The target was the MmcQ/YjbR family DNA-binding protein from Galliscardovia ingluviei.

Target sequence: MDFIALAKQIAQELPAAEIYPFADRWDAARVREKWFALFTEHQGNAIINLKADPADAKLLCETYEGITPGYHMNKKHWISVYAHKDVNDQLLRELIIDSYLNVVASLPKAMQPVHPERFARESSSPQSVL

Starting minibinder sequence: MEERILKALRERYRARREGEFSSLADKELKEVLEEYFSDNTDKAIEFLIALLSFIEDSDNEEELEEDFQEFFKEFEEQ

Backbone model:
Amino acid sequence: MDFIALAKQIAQELPAAEIYPFADRWDAARVREKWFALFTEHQGNAIINLKADPADAKLLCETYEGITPGYHMNKKHWISVYAHKDVNDQLLRELIIDSYLNVVASLPKAMQPVHPERFARESSSPQSVL
Amino acid sequence: MEERILKALRERYRARREGEFSSLADKELKEVLEEYFSDNTDKAIEFLIALLSFIEDSDNEEELEEDFQEFFKEFEEQ
């Protein structure tokens, strides 16, 4: 499965997640109308934009060649993930799930489709790979 | 143009923090960007995506304005 297809599959499986064509060459994943992933390409390279806490974003960008500050996004809270040998499928899954949970945690409690802390215990998190 | 965009950003930021949900920029932002980028759709889309991320993810209005001004300056230099 290619990099973008895997990323979209992971995102689409998350509770209340919706992937939709935002614009030409840009797809977006949202939960309760908030983006947690964007999917695009630049110069033939697939890019997945994801949210991360600022400290985690800084560390991820310093640790992985396949991760940079967010492409055309708020760079404090967003990273870009590229197909790269240092970004394996397990890491990609953990980054997508953590982005989703960051967004869910920011929602009013009544709007949260899952308990983010409980869901995180049952799933991997980006912190487990740093 | 910059002031029109920033005014619209502030309005959308405040609305978003008051619990209103919007998946896209309002009519005013769309019209301003179409005017500014009339024949460069890809750049207009990239610009819009950045603006929406500032609306959703800036910690406060001061950060929103600083992020936009820095982005706008860098974008014009491209």
């Amino acid at each position: 499965m290619d990099f973008i297809a895997l990323a979209k599959q992971i995102a689409q499986e998350l509770p209340a997640a919706e992937i939709y064509p935002f614009a030409d060459r840009w797809d977006a994943a949202r939960v309760r109308e908030k983006w947690f992933a964007l999917f695009t390409e630049h110069q033939g390279n697939a890019i997945i934009n994801l949210k991360a806490d600022p400290a985690d974003a800084k560390l991820l960008c310093e640790t992985y060649e396949g991760i940079t500050p967010g492409y055309h996004m708020n760079k404090k809270h967003w990273i870009s993930v590229y197909a790269h040998k240092d970004v394996n499928d397990q890491l990609l899954r953990e980054l997508i799930i953590d982005s989703y949970l960051n967004v869910v945690a920011s929602l009013p409690k009544a709007m949260q489709p899952v308990h983010p802390e409980r869901f995180a215990r049952e799933s991997s998190s980006p912190q487990s790979v740093l | 143009m910059e002031e029109r965009i920033l005014k619209a950003l502030r309005e959308r930021y405040r609305a978003r923090r008051e619990g209103e949900f919007s998946s896209l920029a309002d009519k005013e932002l769309k019209e301003v960007l179409e005017e500014y980028f009339s024949d460069n759709t890809d750049k207009a889309i990239e610009f819009l995506i950045a603006l929406l991320s500032f609306i959703e993810d800036s910690d406060n209005e001061e950060e929103l304005e600083e992020d936009f001004q820095e982005f706008f300056k860098e974008f014009e230099e491209q």

Every structure and every change in binding described here came from computation, and none was measured.

Round 1 tried D42R: predicted binding held steady versus the starting design. Asp42, on the binder's third helix, had sat near the target's similarly charged Asp24. Arginine sat near the target's Arg25 instead, so the edit apparently traded one repulsion for another. The starting design remained the template, meaning the best design so far, on which the next edit was made.

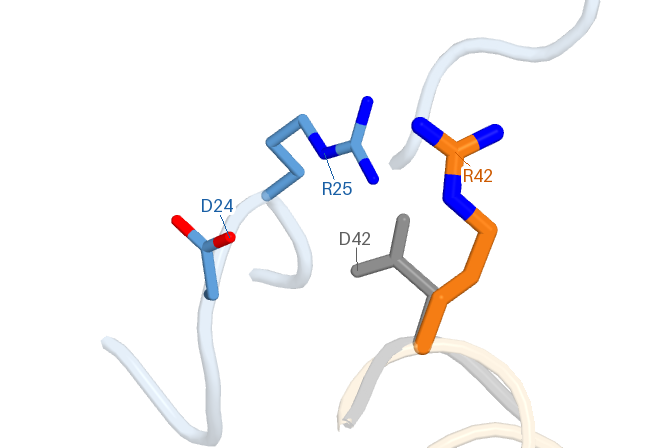
D42R near target Asp24 and Arg25, with the old side chain in gray, the new one in orange and target residues in blue. These views use one predicted model apiece and draw its polar contacts as dashes; the text counts only contacts that most of the models share.

Round 2 brought R17P/E56Q, which I read as a predicted gain for binding. Binder loop position 17 had no lasting target contact before or after. On helix 3, Glu56 had only grazed the target's Lys34, whereas Gln56 lay against Lys34 and Trp35 and hydrogen-bonded to the Trp35 backbone. An amide can donate a hydrogen bond as well as accept one, which may explain the better fit, although the edits were not tested separately. Among other shifts, binder Ile49 reached target Leu38. Both edits entered the template.

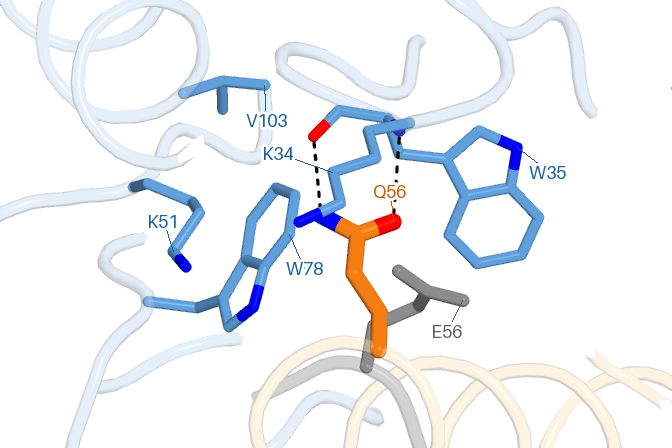
E56Q with target Lys34, Trp35, Lys51 and Trp78.

For round 3, the note on Q56I was that it probably made a far worse binder. The complex could not be modelled with confidence, so there were no new contacts to interpret. Isoleucine branches close to the backbone, and its side chain cannot make the hydrogen bond that glutamine had offered target Trp35. Either feature could have hurt. Gln56 stayed.

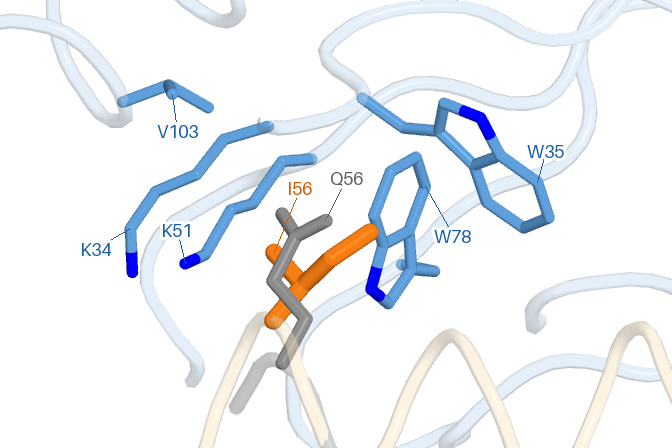
Q56I with target Lys34, Trp35, Lys51 and Trp78.

With D42E swapped in for round 4, the design was predicted to bind much like the template. By then, binder Asp42 had a salt bridge to target Arg25 while still lying near Asp24. Glutamate kept neither contact, so the lost attraction and lost repulsion may have cancelled. The edit was not kept.

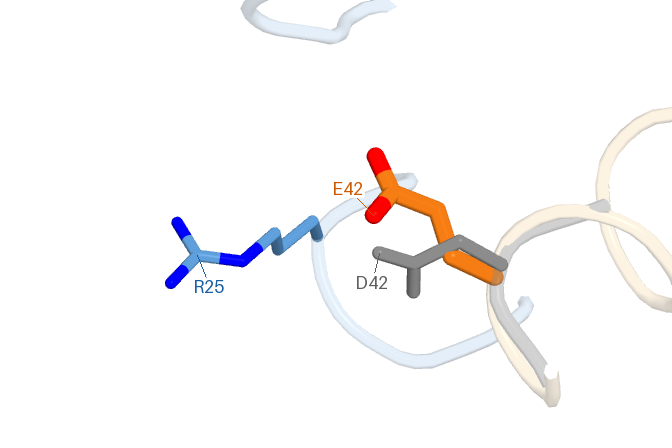
D42E beside target Arg25.

Round 5 tried A50H: predicted binding improved over the template. Ala50, on binder helix 3, had shared only a backbone-to-backbone hydrogen bond with target His72. Histidine preserved it, rested against His72 and Met73, and added a hydrogen bond to the Met73 backbone. Binder Ser53 also regained a contact with Met73. This single edit suggested that the site had room for a ring able both to pack and to hydrogen-bond. His50 joined the template.

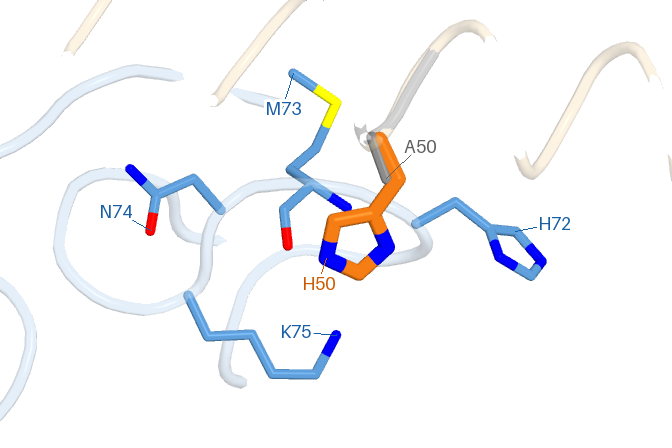
A50H with target His72, Met73, Asn74 and Lys75.

As I see it, I5F/A15G/E46Q in round 6 was a large predicted loss for binding. Positions 5 and 15, on binder helix 1, had no stable contact with the target in either form. On helix 3, Gln46 still leaned on target His72 but lacked the hydrogen bond Glu46 had made. That loss may have mattered, but a bulky phenylalanine or a helix-weakening glycine could also have disturbed the binder's fold. All three edits were dropped.

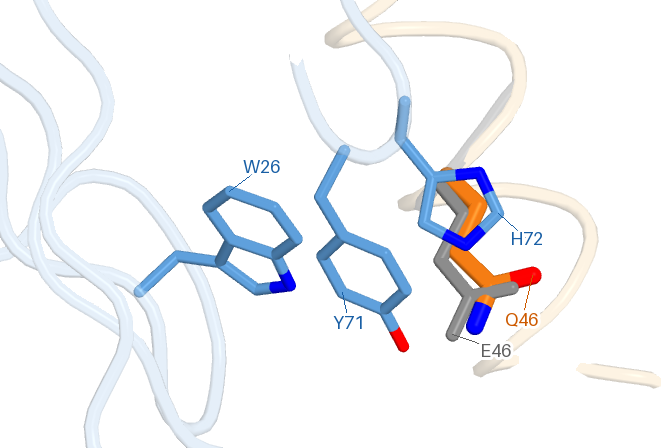
E46Q with target Trp26, Tyr71 and His72.

Round 7, D42Y/E46Y, went down as probably a much worse binder. Tyr42 gave up the salt bridge to target Arg25 and instead touched and hydrogen-bonded to His72. Tyr46 touched His72 without glutamate's hydrogen bond. Nearby, binder His50 switched its bond from the Met73 backbone to that of His72, and binder Ser53 left Met73. Two large rings plausibly rearranged a patch that had already fitted well. The template was unchanged.

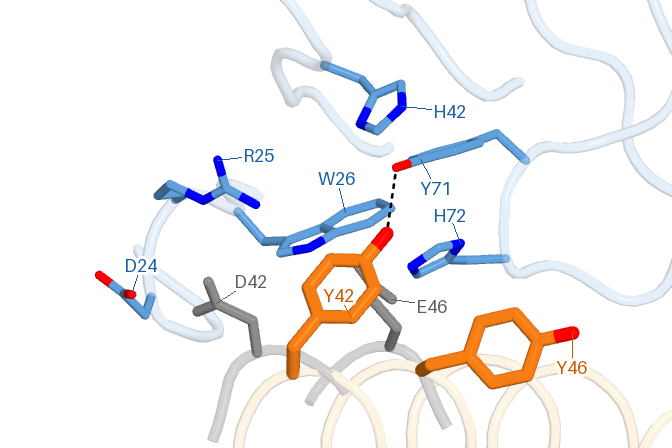
D42Y/E46Y with target Asp24, Arg25, Trp26 and His72.

Swapping in S22Y/K43R/E46Q for round 8 gave a binder predicted to be weaker, and it was set aside. Neither loop position 22 nor helix 3 position 43 engaged the target consistently, before or after. Gln46 again lost the hydrogen bond to target His72. Three designs that replaced Glu46 had now lost both that bond and predicted binding, which pointed toward the carboxylate, though each carried other edits.

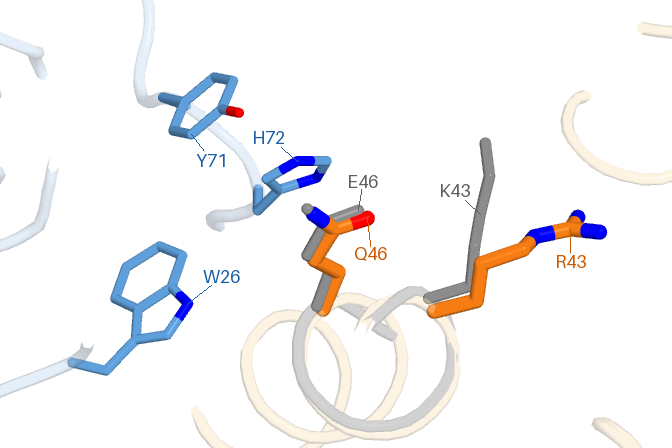
K43R/E46Q with target Trp26, Tyr71 and His72.

Round 9 tried I49K/S53E/Q56E: predicted binding deteriorated sharply versus the template. The binder also shifted on the target. Its Ile49 had nestled among target Phe22, Trp26, Trp35, Leu38 and Met73, but lysine retained only Phe22 and Trp35. Glu53 lay against target Trp35 and Trp78, losing serine's contact with Met73 and bond to the Asn74 backbone. Glu56 formed a salt bridge with target Lys34 but lost the Trp35 backbone bond. Burying charges on this largely hydrophobic surface probably cost more than the bridge returned. None was kept.

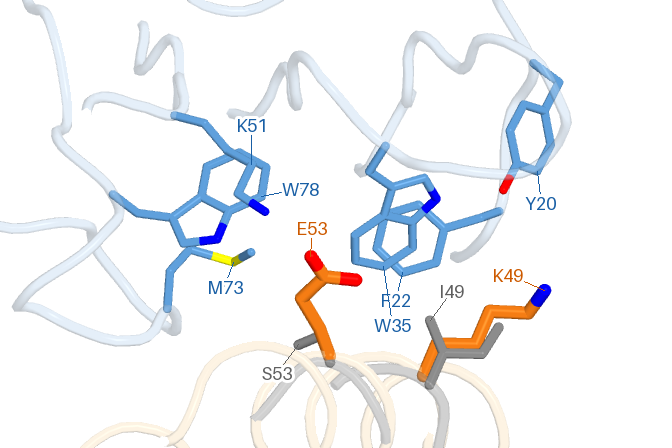
I49K/S53E, with the old binder laid onto the new pose, near target Phe22, Trp35, Met73 and Trp78.

In round 10, I counted I45Q/L52M as a predicted loss for binding. Both positions lay on binder helix 3. Gln45 kept target Ala23 but lost Trp26, while Met52 kept target Trp35 but lost Phe22. Binder Ile49 also slipped off target Leu38. A polar amide and a flexible methionine seemed to cover these aromatic rings less well than the branched hydrophobic pair, which stayed in the template.

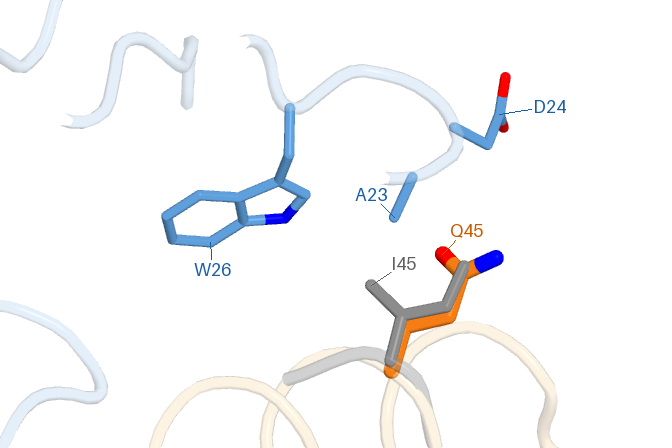
I45Q with target Ala23, Asp24 and Trp26.

The note on round 11, L52K/F54D, was that binding probably worsened. Like methionine before it, Lys52 touched target Trp35 but not Phe22. Asp54 hydrogen-bonded to target Asn74, where phenylalanine had packed, while binder Asp57 lost its own bond to Asn74 and made added contacts with target Lys51, His77 and Trp78. The Asn74 bond thus appeared merely to change hands as hydrophobic contact was lost. Neither edit went forward.

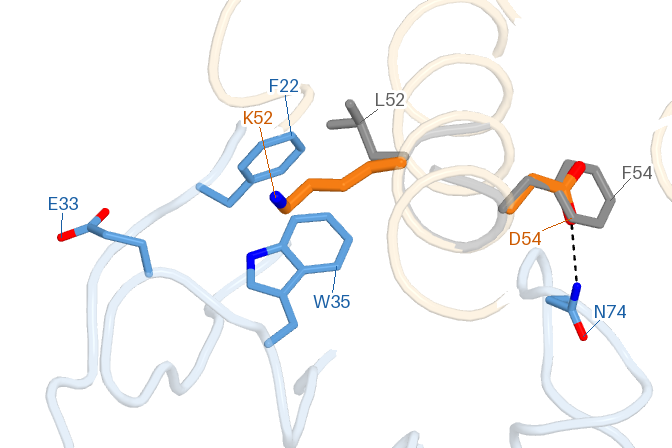
L52K/F54D with target Phe22, Glu33, Trp35 and Asn74.

Once I45L/L48F/S53L was swapped in for round 12, the binder ended up far weaker by prediction. No reliable arrangement of the complex emerged. In the template, Ile45 had touched target Ala23 and Trp26, Leu48 had touched Phe22, and Ser53 had fitted against Met73 while bonding to the Asn74 backbone. Larger side chains at 48 and 53 may have crowded the interface, but no one edit could be blamed. The template stood.

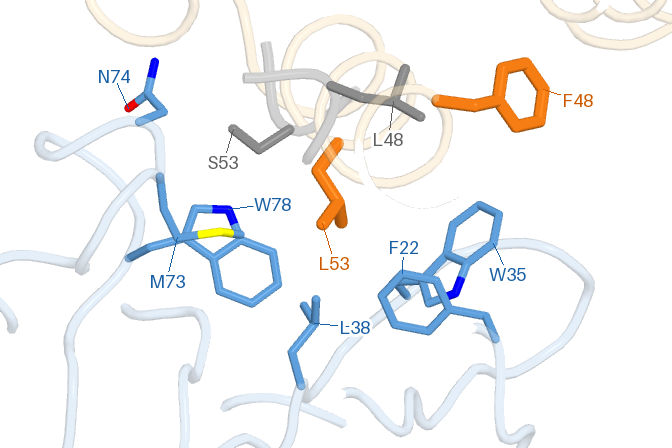
L48F/S53L with target Phe22, Trp35, Met73 and Asn74.

Round 13 tried R16N/T41R/F54I: computed binding improved over the template. Binder loop position 16 made no persistent target contact either way. Thr41, on helix 3, had made none either, but the long, positive Arg41 formed a salt bridge with target Asp24. Ile54 packed against target Asn74 as phenylalanine had. In the binder's loop, Glu18 and Glu20 gained salt bridges to target Lys34 and Arg30, respectively, although Glu20 also approached the negative Glu33. The added charge pairs plausibly drove the gain, but the credit belonged to the edits as a set, and all three were carried forward.

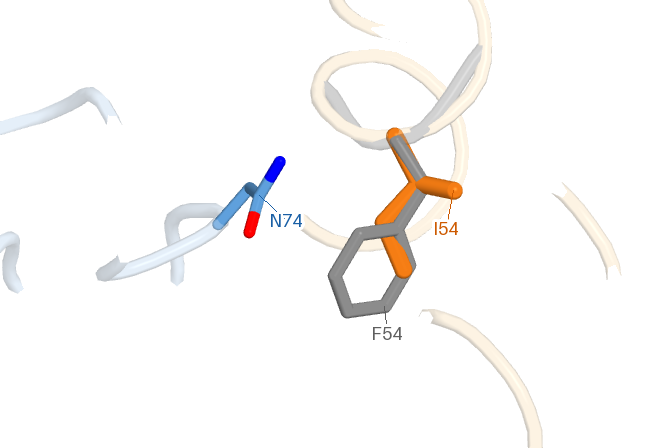
F54I beside target Asn74.

To my eye, D26F/D42Y in round 14 was a loss for predicted binding. Binder Asp26, in a loop, had just brushed target Phe22, and phenylalanine found no lasting partner. Tyr42 replaced the salt bridge to target Arg25 with packing and a hydrogen bond. Binder Ile45 gained contact with target Trp26, but the salt bridges from binder Glu18 and Glu20 disappeared. The lost charge pairs may have outweighed the new packing. Both edits were discarded.

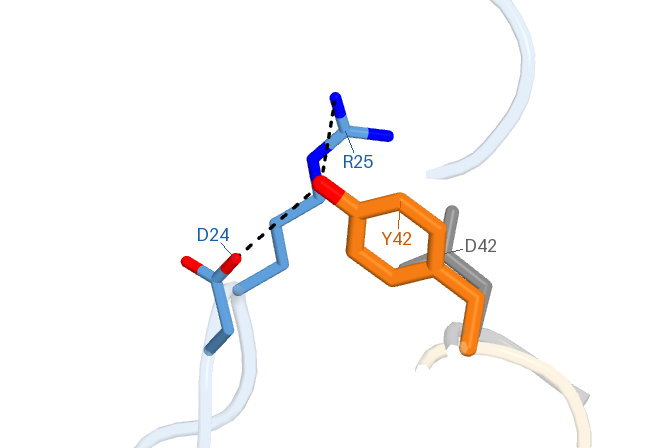
D42Y with target Asp24 and Arg25.

Round 15, R12A, was marked as probably a worse binder. Neither residue at this helix 1 position held on to the target, so direct contacts did not explain the result. Yet the binder's loop lost its salt bridges to target Lys34 and Arg30, along with the hydrogen bond from its Phe21 backbone to target Tyr20. Arg12 may have helped position that loop from within the binder, and it was retained.

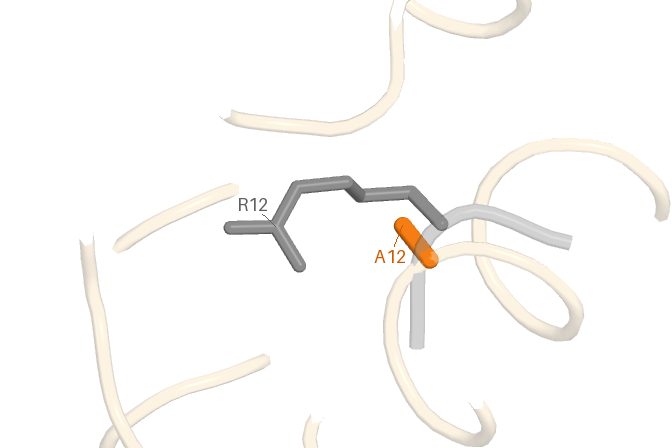
R12A, with no target residue near enough to be drawn.

Putting in E20D/I49L/D57S for round 16 left a binder expected to be much weaker. The shorter Asp20 lost the salt bridge to target Arg30 while staying near Glu33. Leu49 kept target Phe22, Trp26 and Trp35 but exchanged Leu38 and Met73 for His72. Ser57 still contacted target His77 and Trp78, without aspartate's bridge to Lys51 or bond to Asn74. Binder Glu18 also lost its bridge. Several modest losses probably added up, and the template stayed as it was.

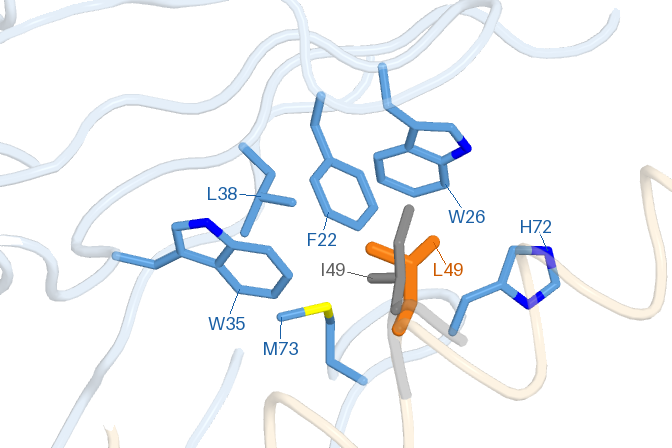
I49L with target Phe22, Trp26, Trp35, Leu38, His72 and Met73.

Round 17 tried I49L/H50M: modelled binding deteriorated greatly versus the template. Leu49 again missed target Leu38 and Met73, suggesting that the position of the side chain's branch mattered as well as its hydrophobicity. Met50 kept the backbone bond to target His72 and the packing against His72 and Met73, but could not reproduce histidine's bond to the Met73 backbone. The binder's loop also lost its salt bridges. Neither edit was tested alone, and neither was kept.

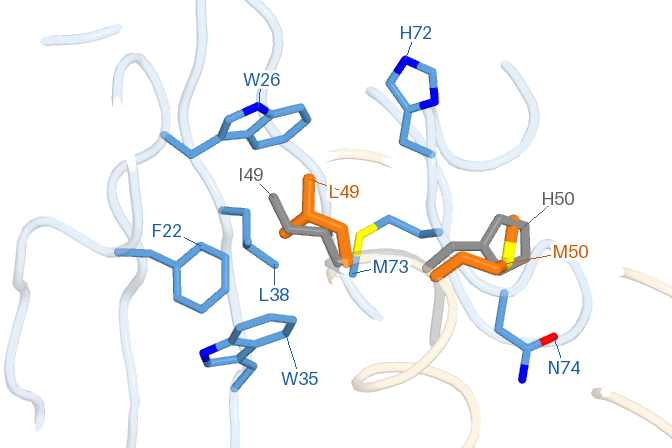
I49L/H50M with target Phe22, Trp35, Leu38, His72 and Met73.

The best design overall was the template from round 13, carrying R16N/R17P/T41R/A50H/F54I/E56Q. It was predicted to bind far better than the starting design, and its interface was modelled with confidence.

Final sequence: MEERILKALRERYRANPEGEFSSLADKELKEVLEEYFSDNRDKAIEFLIHLLSIIQDSDNEEELEEDFQEFFKEFEEQ

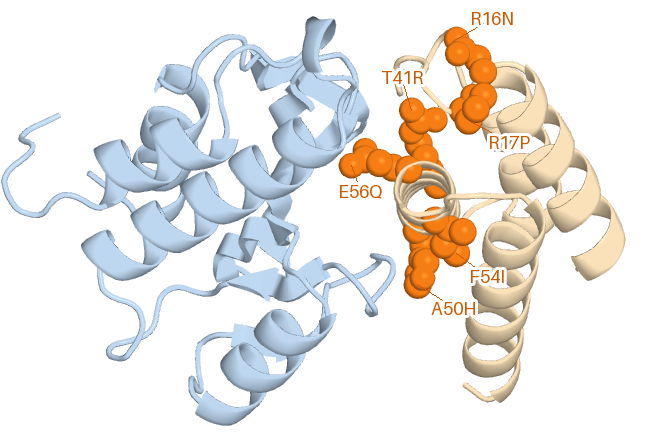
The whole final complex, with the target in pale blue, the binder in pale orange and the side chains changed from the start as orange spheres.

Taken together, the predictions favored a binder whose third helix laid branched hydrophobic side chains across the target's Phe22, Trp26 and Trp35. Binder Ile49 sat at the center, reaching Leu38 and Met73 as well, with Ile45, Leu48 and Leu52 around it. Beside this core, they favored polar side chains that bonded to the target's backbone: His50 to Met73, Ser53 to Asn74 and Gln56 to Trp35. His50 and Gln56 had the clearest support, since single edits tested each.

Around the rim, the favored design paired binder Glu46 with target His72, Asp57 with Lys51, Arg41 with Asp24 and Asp67 with Lys76, while the loop's Glu18 and Glu20 met Lys34 and Arg30. Binder position 42 tolerated aspartate, glutamate or arginine, although both designs with tyrosine there fared worse.

The predictions argued against isoleucine at binder position 56 and against trimming Arg12 to alanine, despite its lack of direct contact. Less certainly, because the edits came in groups, they disfavored charge in the hydrophobic core, leucine at 49, larger residues at 53, and replacing Glu46 or Asp57.